User: A lone histidine sits on a helix beside a threonine-rich strand at this site on an HTH asnC-type domain-containing protein. What does a nanobody need to fit there?

Target: MQLDDTHIRMLELLREDGRASVAALAEHLGISRSNAYARYEAMVRAGVLKGVHADIEPATVGLGVAAMVFITLRQSQWADFRARLSSVPELEYFAVTTGEHDAMMLIRAPDVAAIHELVATRLAQWPSIKATTTVFLMDEERSDVSLRMARSERTSVEDSGERFGMTRFVRTSDERAQRVPERRGR

Starting nanobody: QVQLQESGGGLVQAGGSLRLSCAASGSIFPFNAMGWYRQAPGKLRELVAAISISGRTKYADSVKGRFTISRDNAKNTVYLQMNSLKAEDTAVYYCNAGEDRGGIERFYWGQGTQVTVSS

In silico complex, binder last:
Amino acid sequence: MQLDDTHIRMLELLREDGRASVAALAEHLGISRSNAYARYEAMVRAGVLKGVHADIEPATVGLGVAAMVFITLRQSQWADFRARLSSVPELEYFAVTTGEHDAMMLIRAPDVAAIHELVATRLAQWPSIKATTTVFLMDEERSDVSLRMARSERTSVEDSGERFGMTRFVRTSDERAQRVPERRGR
Amino acid sequence: QVQLQESGGGLVQAGGSLRLSCAASGSIFPFNAMGWYRQAPGKLRELVAAISISGRTKYADSVKGRFTISRDNAKNTVYLQMNSLKAEDTAVYYCNAGEDRGGIERFYWGQGTQVTVSS
Repeated sequence: MQLDDTHIRMLELLREDGRASVAALAEHLGISRSNAYARYEAMVRAGVLKGVHADIEPATVGLGVAAMVFITLRQSQWADFRARLSSVPELEYFAVTTGEHDAMMLIRAPDVAAIHELVATRLAQWPSIKATTTVFLMDEERSDVSLRMARSERTSVEDSGERFGMTRFVRTSDERAQRVPERRGR
Repeated sequence: QVQLQESGGGLVQAGGSLRLSCAASGSIFPFNAMGWYRQAPGKLRELVAAISISGRTKYADSVKGRFTISRDNAKNTVYLQMNSLKAEDTAVYYCNAGEDRGGIERFYWGQGTQVTVSS
């Protein structure tokens, strides 16, 4: 489907309050309730709006350690590897990557010993795995990507907007990314 | 890239001996640990023996007194001397090596070598 500015504004409102009613969305957007309902359902039907979910902080539920486990597979044994992924309850995010590795797994666990048990004992049973590389996350931050990046014209002001005294990267007010592509291994 | 190559497997009569070797290529540094795992048909892969870079060893209870692990750090090679072999030692034997440098942990697995103990 084609997304117009009203669709994008609706998605931005839903990012800020996923429990917003269609009536509330219509009011904020300045459109009729029937128009808002039609747009909302069209985006659901087209797979643009995939759902609304609780945002849970893993550390508060006892999952205080995170690691990226990069996987190198034997001779593209993807079918066996993918079939076993459902047996890894620690897995939060999975990506097939380019580069030196074939895949990346973002793992959450209560402690370092649990990460070691997963890698050294359980993943060791998988005949498809030739090598693993485990990198522990010392800190993390999640941001939402701007829904306007494909539609907006670049300006140099946005490239420098966070450089008052310190700069790391350009960031807009509504940007958060939940899924991040990862490098592929050997 | 690191590669592990096992050798020395084969068919042997019960009570006999075999010596497995595993040479690692693609790393100029000795691994923190090297070892041997085995997997019999229908069973999980299990640790057989491990040896640290300093020469400290660990053995599965089922092989203590019969198997001896050793390593040559200069050649990045690990050996498993298997004596008094029994039918239950029949399995595919896998070389394993691990390193932890700069807080990054890596584990590597060989392709495996078949050991078959006949009566």

Advisor: Every structure and change in binding here is a computer model's prediction about the interface, with nothing measured. Numbering runs sequentially along each chain, without an antibody scheme.

In the starting design, our first reference, CDR3 lies along that strand. Binder E105, F107 and framework W109 form backbone hydrogen bonds with target T134, T132 and K130, respectively. E105 also hydrogen-bonds to the target histidine, H116, while framework L44 and R45 meet the target helix around A124 and Q125.

User: What does D100→S/R106→G do in the binder's CDR3?

Advisor: It brings a large predicted loss. D100 has no stable target contact, but R106 rests against target T133, and the candidate cannot be placed reliably. Glycine may sacrifice that packing and loosen the strand, though the two swaps aren't separated.

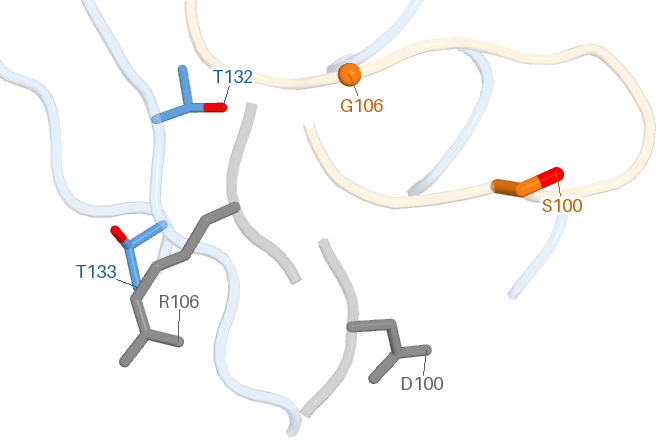
D100→S/R106→G is overlaid on the reference pose near target T132 and T133, with old side chains gray, new ones orange and target residues blue. Dashes in these pictures mark polar contacts in a single prediction; the text follows the consensus of the predictions, so the two can differ.

User: How about G103→A/F107→Y/Y108→R, also in CDR3?

Advisor: This is predicted to be strongly deleterious. In the reference, G103 grazes target T134 and F136, F107 leans on target V119, and Y108 on target A131. No dependable pose emerges afterward, so the loss can't be traced to one swap.

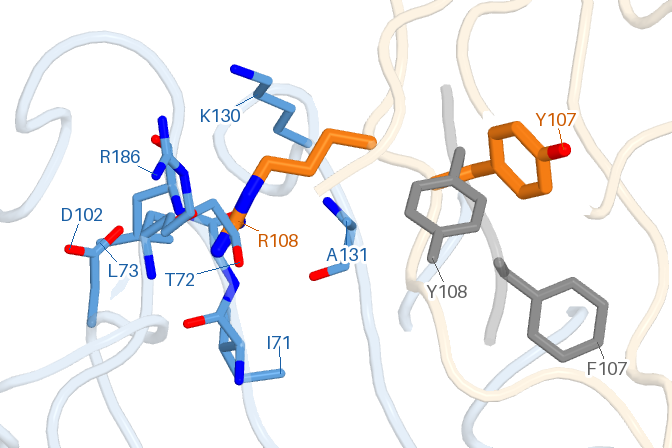
F107→Y/Y108→R is laid onto the reference pose, with target residues including K130 and A131.

User: And R106→T/F107→Y?

Advisor: That pair is predicted to be beneficial and becomes the reference. T106 keeps the packing against target T133 and adds a hydrogen bond to it. Y107 retains the backbone bond to target T132 but loses the packing on V119 as the pose shifts. Threonine favors strands and carries a hydroxyl, which plausibly suits this polar stretch, although the gain belongs to both swaps together.

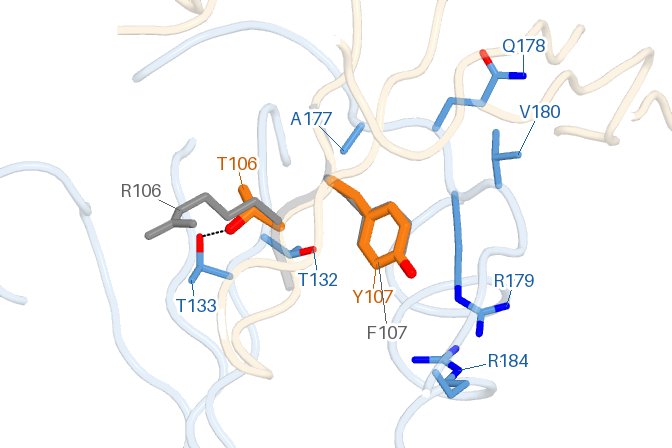
R106→T/F107→Y appears near target T132 and T133, with the old binder laid onto the new pose.

User: What happens with G103→S/E105→D/Y107→H?

Advisor: A large loss is predicted, with no trustworthy pose. The swaps alter the glycine beside target F136 and both residues paired with target T134 and T132. Aspartate may be too short to reach target H116 as E105 does, but its effect isn't isolated.

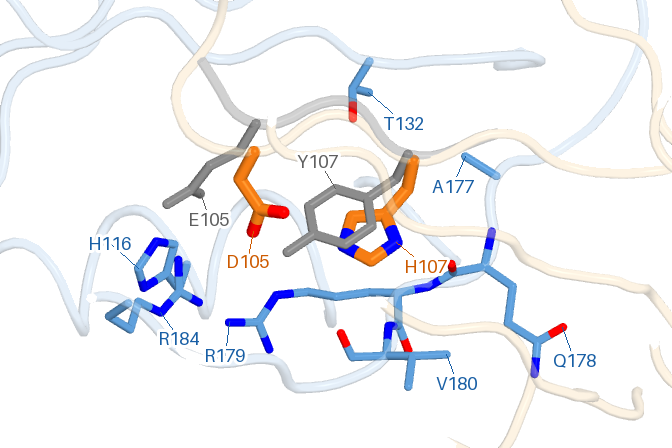
E105→D/Y107→H is overlaid on the reference pose near target H116 and T132.

User: What about D100→L/G102→Y/Y107→F?

Advisor: It is predicted to be deleterious. Binder positions 100 and 102 still lack steady contacts, while F107 settles against target V119 and A120. The pose moves, bringing framework Y37 and Q39 onto target A124 and P127. However, binder E105 stops packing against target H116, and binder R45 loses its backbone bond to target Q125 and nears the similarly charged target R74. Those costs may outweigh the added packing.

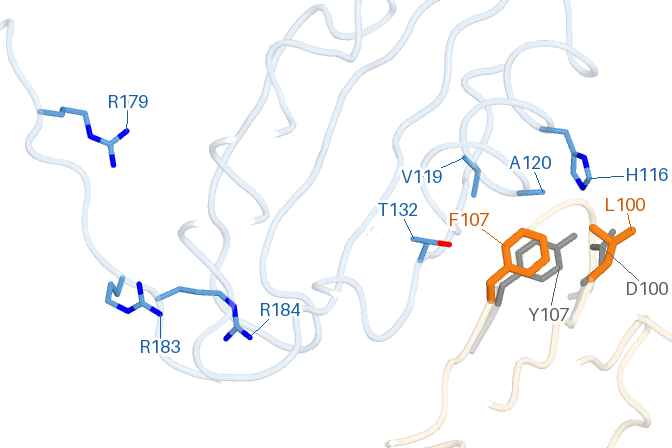
D100→L/Y107→F is shown with target residues including H116, V119, A120 and T132.

User: Bringing in CDR1, how does N32→L/A33→W/G102→Q fare?

Advisor: The result is a predicted loss. None of these positions holds a target contact before or after. The pose shifts, but the contacts don't explain the outcome.

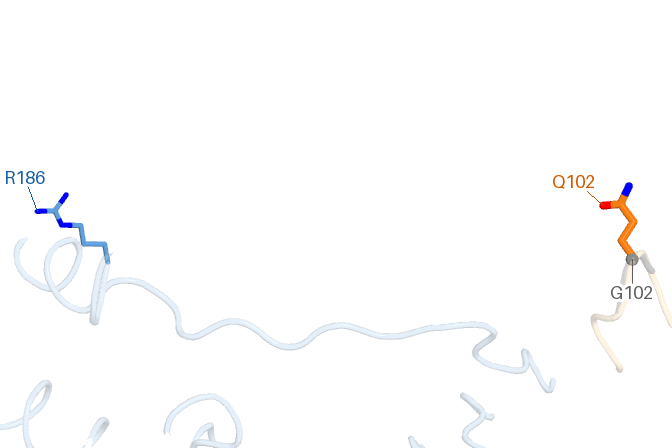
G102→Q is shown with target R186.

User: And N32→R/G102→I/G103→R?

Advisor: That candidate is predicted to be strongly deleterious, and its placement is uncertain. Of the original residues, only G103 brushes the target, at T134 and F136. Bulky replacements for consecutive glycines may hinder the turn that leads CDR3 onto the strand.

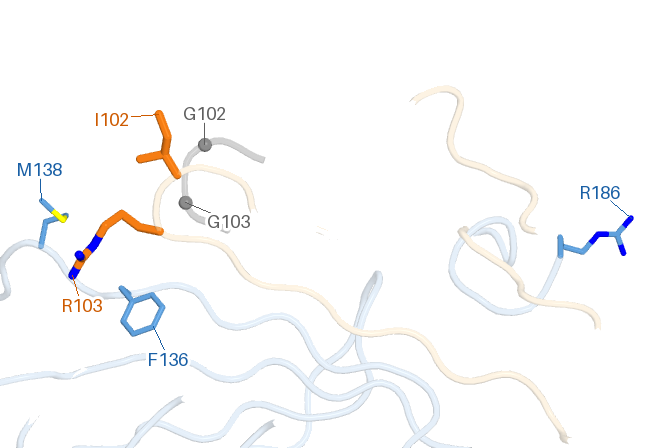
G102→I/G103→R is shown with target F136, M138 and R186.

User: What does E105→R/Y107→V do?

Advisor: It gives a large predicted loss, leaving no reliable pose. Both original residues pair with the target strand, and E105 also engages target H116. A long, positive arginine may suit that spot poorly, or valine may be too small to replace the ring.

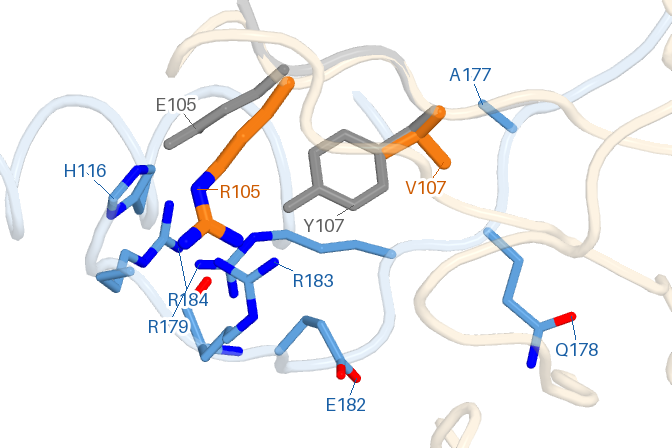
E105→R/Y107→V is laid onto the reference pose, with target residues including H116, R179 and R183.

User: How about N32→D/E105→Q/Y108→R?

Advisor: This is a predicted gain, and all three swaps enter the reference. D32 makes no steady contact. Q105 keeps the backbone bond to target T134 but releases H116, and R108 only skims target K130 and A131, where Y108 packed against the latter.

In the shifted pose, framework Y37 and Q39 meet target A124 and P127, while binder R45 loses its backbone bond to target Q125 and approaches target R74. The same framework changes accompany an earlier loss, so they don't explain the gain alone. The hydrogen bond to H116 does appear dispensable.

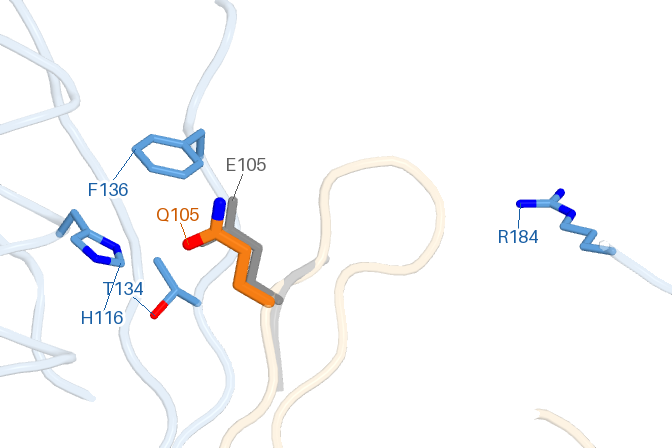
E105→Q is shown with target H116, T134, F136 and R184.

User: What follows from D100→H/G102→P/Q105→N?

Advisor: The prediction is a large loss, without a credible pose. Only Q105 has a steady contact beforehand, its backbone bond to target T134. Proline could restrict the loop, and asparagine favors strands less than glutamine does, but either explanation is an inference.

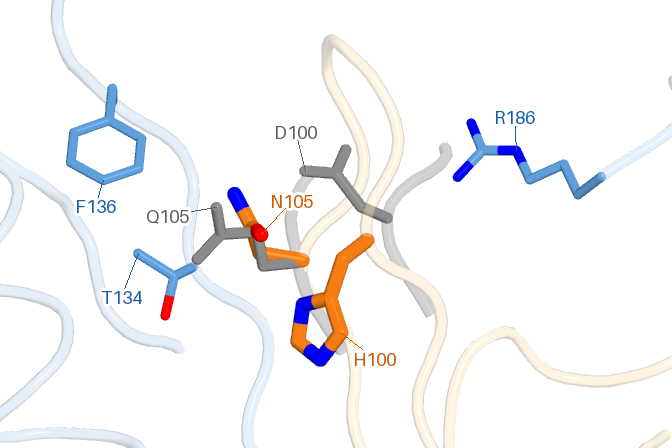
D100→H/Q105→N is overlaid on the reference pose with target T134, F136 and R186.

User: And G102→W/G103→W/I104→L?

Advisor: These swaps are predicted to be strongly deleterious. In the reference, I104 rests on target V135, with G103 just reaching target T134 and F136. The candidate finds no convincing placement, perhaps because two tryptophans crowd the loop's approach to the strand.

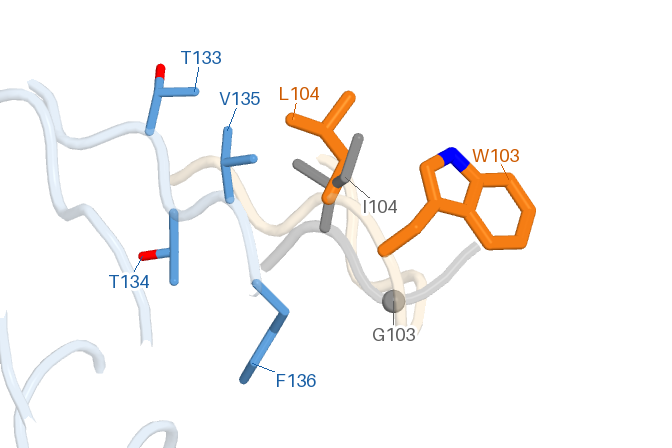
G103→W/I104→L is shown beside target T133, T134, V135 and F136.

User: What about D32→P/D100→E/T106→S?

Advisor: A large predicted loss follows, with the pose unresolved. D32 and D100 have no stable target partners, whereas T106 hydrogen-bonds to target T133. Serine keeps a hydroxyl but lacks threonine's strand-favoring branch. That could matter, as could proline distorting CDR1.

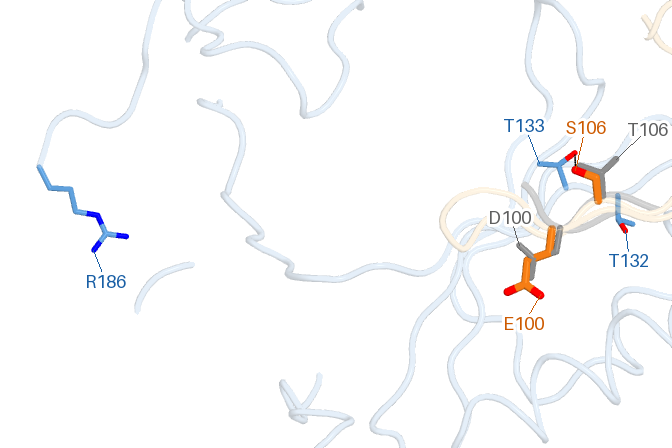
D100→E/T106→S is shown with target T132, T133 and R186.

User: How does I53→V/G102→N/I104→L compare?

Advisor: It is predicted to be deleterious. Binder position 53, in CDR2, and position 102 remain without steady contacts. L104 keeps the packing on target V135 and also reaches T133, so lost contacts don't account for the result. Isoleucine's strand preference or glycine's flexibility might.

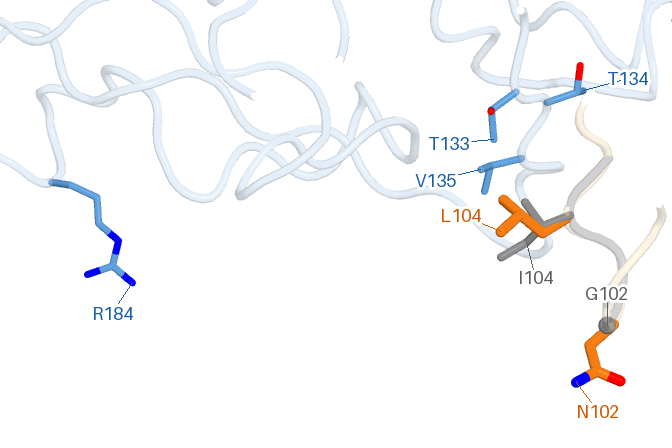
G102→N/I104→L is shown with target T133, T134, V135 and R184.

User: And A33→S/R56→S/G98→Y, one swap in each CDR?

Advisor: Together they are predicted to be beneficial, making this the reference. None has a steady target contact before or after, so the contacts offer no explanation. An indirect effect through loop shape or reduced positive charge is possible.

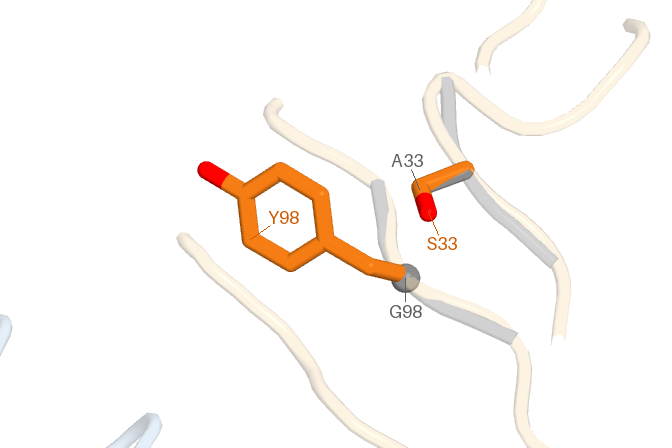
A33→S/G98→Y is shown with no target residue near enough to draw.

User: What does T106→V/Y107→F do?

Advisor: It produces a large predicted loss. Each swap takes away a hydroxyl. V106 touches target T133 but cannot make threonine's hydrogen bond. Y107 now lies against target V119 and A120 in the reference, and F107 preserves that packing and the backbone bond to T132.

Framework Y37 and Q39 leave target A124 and P127. Meanwhile, binder R45 moves away from target R74, and binder R45 and W109 gain backbone bonds to target Q125 and R74, respectively. The missing bond to T133 is a plausible cause, though neither swap is tested alone.

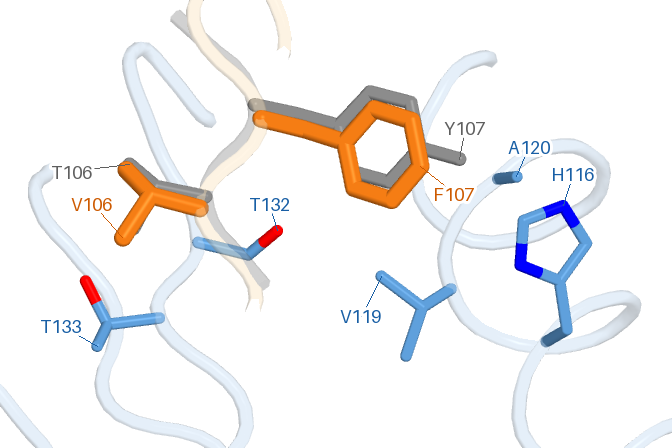
T106→V/Y107→F is shown with target H116, V119, A120, T132 and T133.

User: Which design comes out best overall?

Advisor: The one carrying N32→D/A33→S/R56→S/G98→Y/E105→Q/R106→T/F107→Y/Y108→R, which has a confidently modelled interface and a large predicted gain over the start.

Final nanobody: QVQLQESGGGLVQAGGSLRLSCAASGSIFPFDSMGWYRQAPGKLRELVAAISISGSTKYADSVKGRFTISRDNAKNTVYLQMNSLKAEDTAVYYCNAYEDRGGIQTYRWGQGTQVTVSS

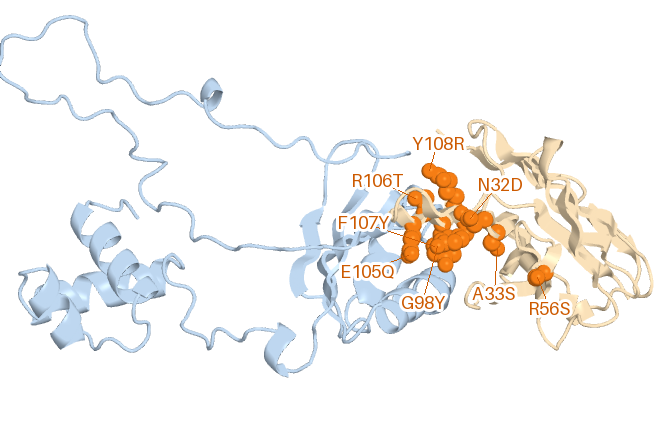
The whole final complex shows the target in pale blue and the binder in pale orange, with side chains that differ from the start as orange spheres.

User: So what does this target want from a binder?

Advisor: The predictions favor a binder strand paired with the target's, joining the backbones of binder Q105, Y107 and W109 to target T134, T132 and K130. Along it, they favor branched, hydrophobic I104 against target V135, glutamine at 105, and threonine at 106 to hydrogen-bond with target T133. Aromatic side chains cover the small nonpolar residues, with Y107 on target V119 and A120, and W109 on target A124 and A131.

The framework supplies the rest. Binder Y37, Q39 and L44 meet target A124, P127 and Q125, respectively, while binder Y94 and G110 engage target R74. Binder R45 bonds to the target backbone at A124, Q125, W126 and I129, despite the like charge of R74 nearby.

The predictions argue against replacing binder D100, G102 or G103, shortening the side chain at 105 or making it positive, and trading away I104, T106 or Y107. Because every candidate combines swaps, these are tendencies rather than isolated effects.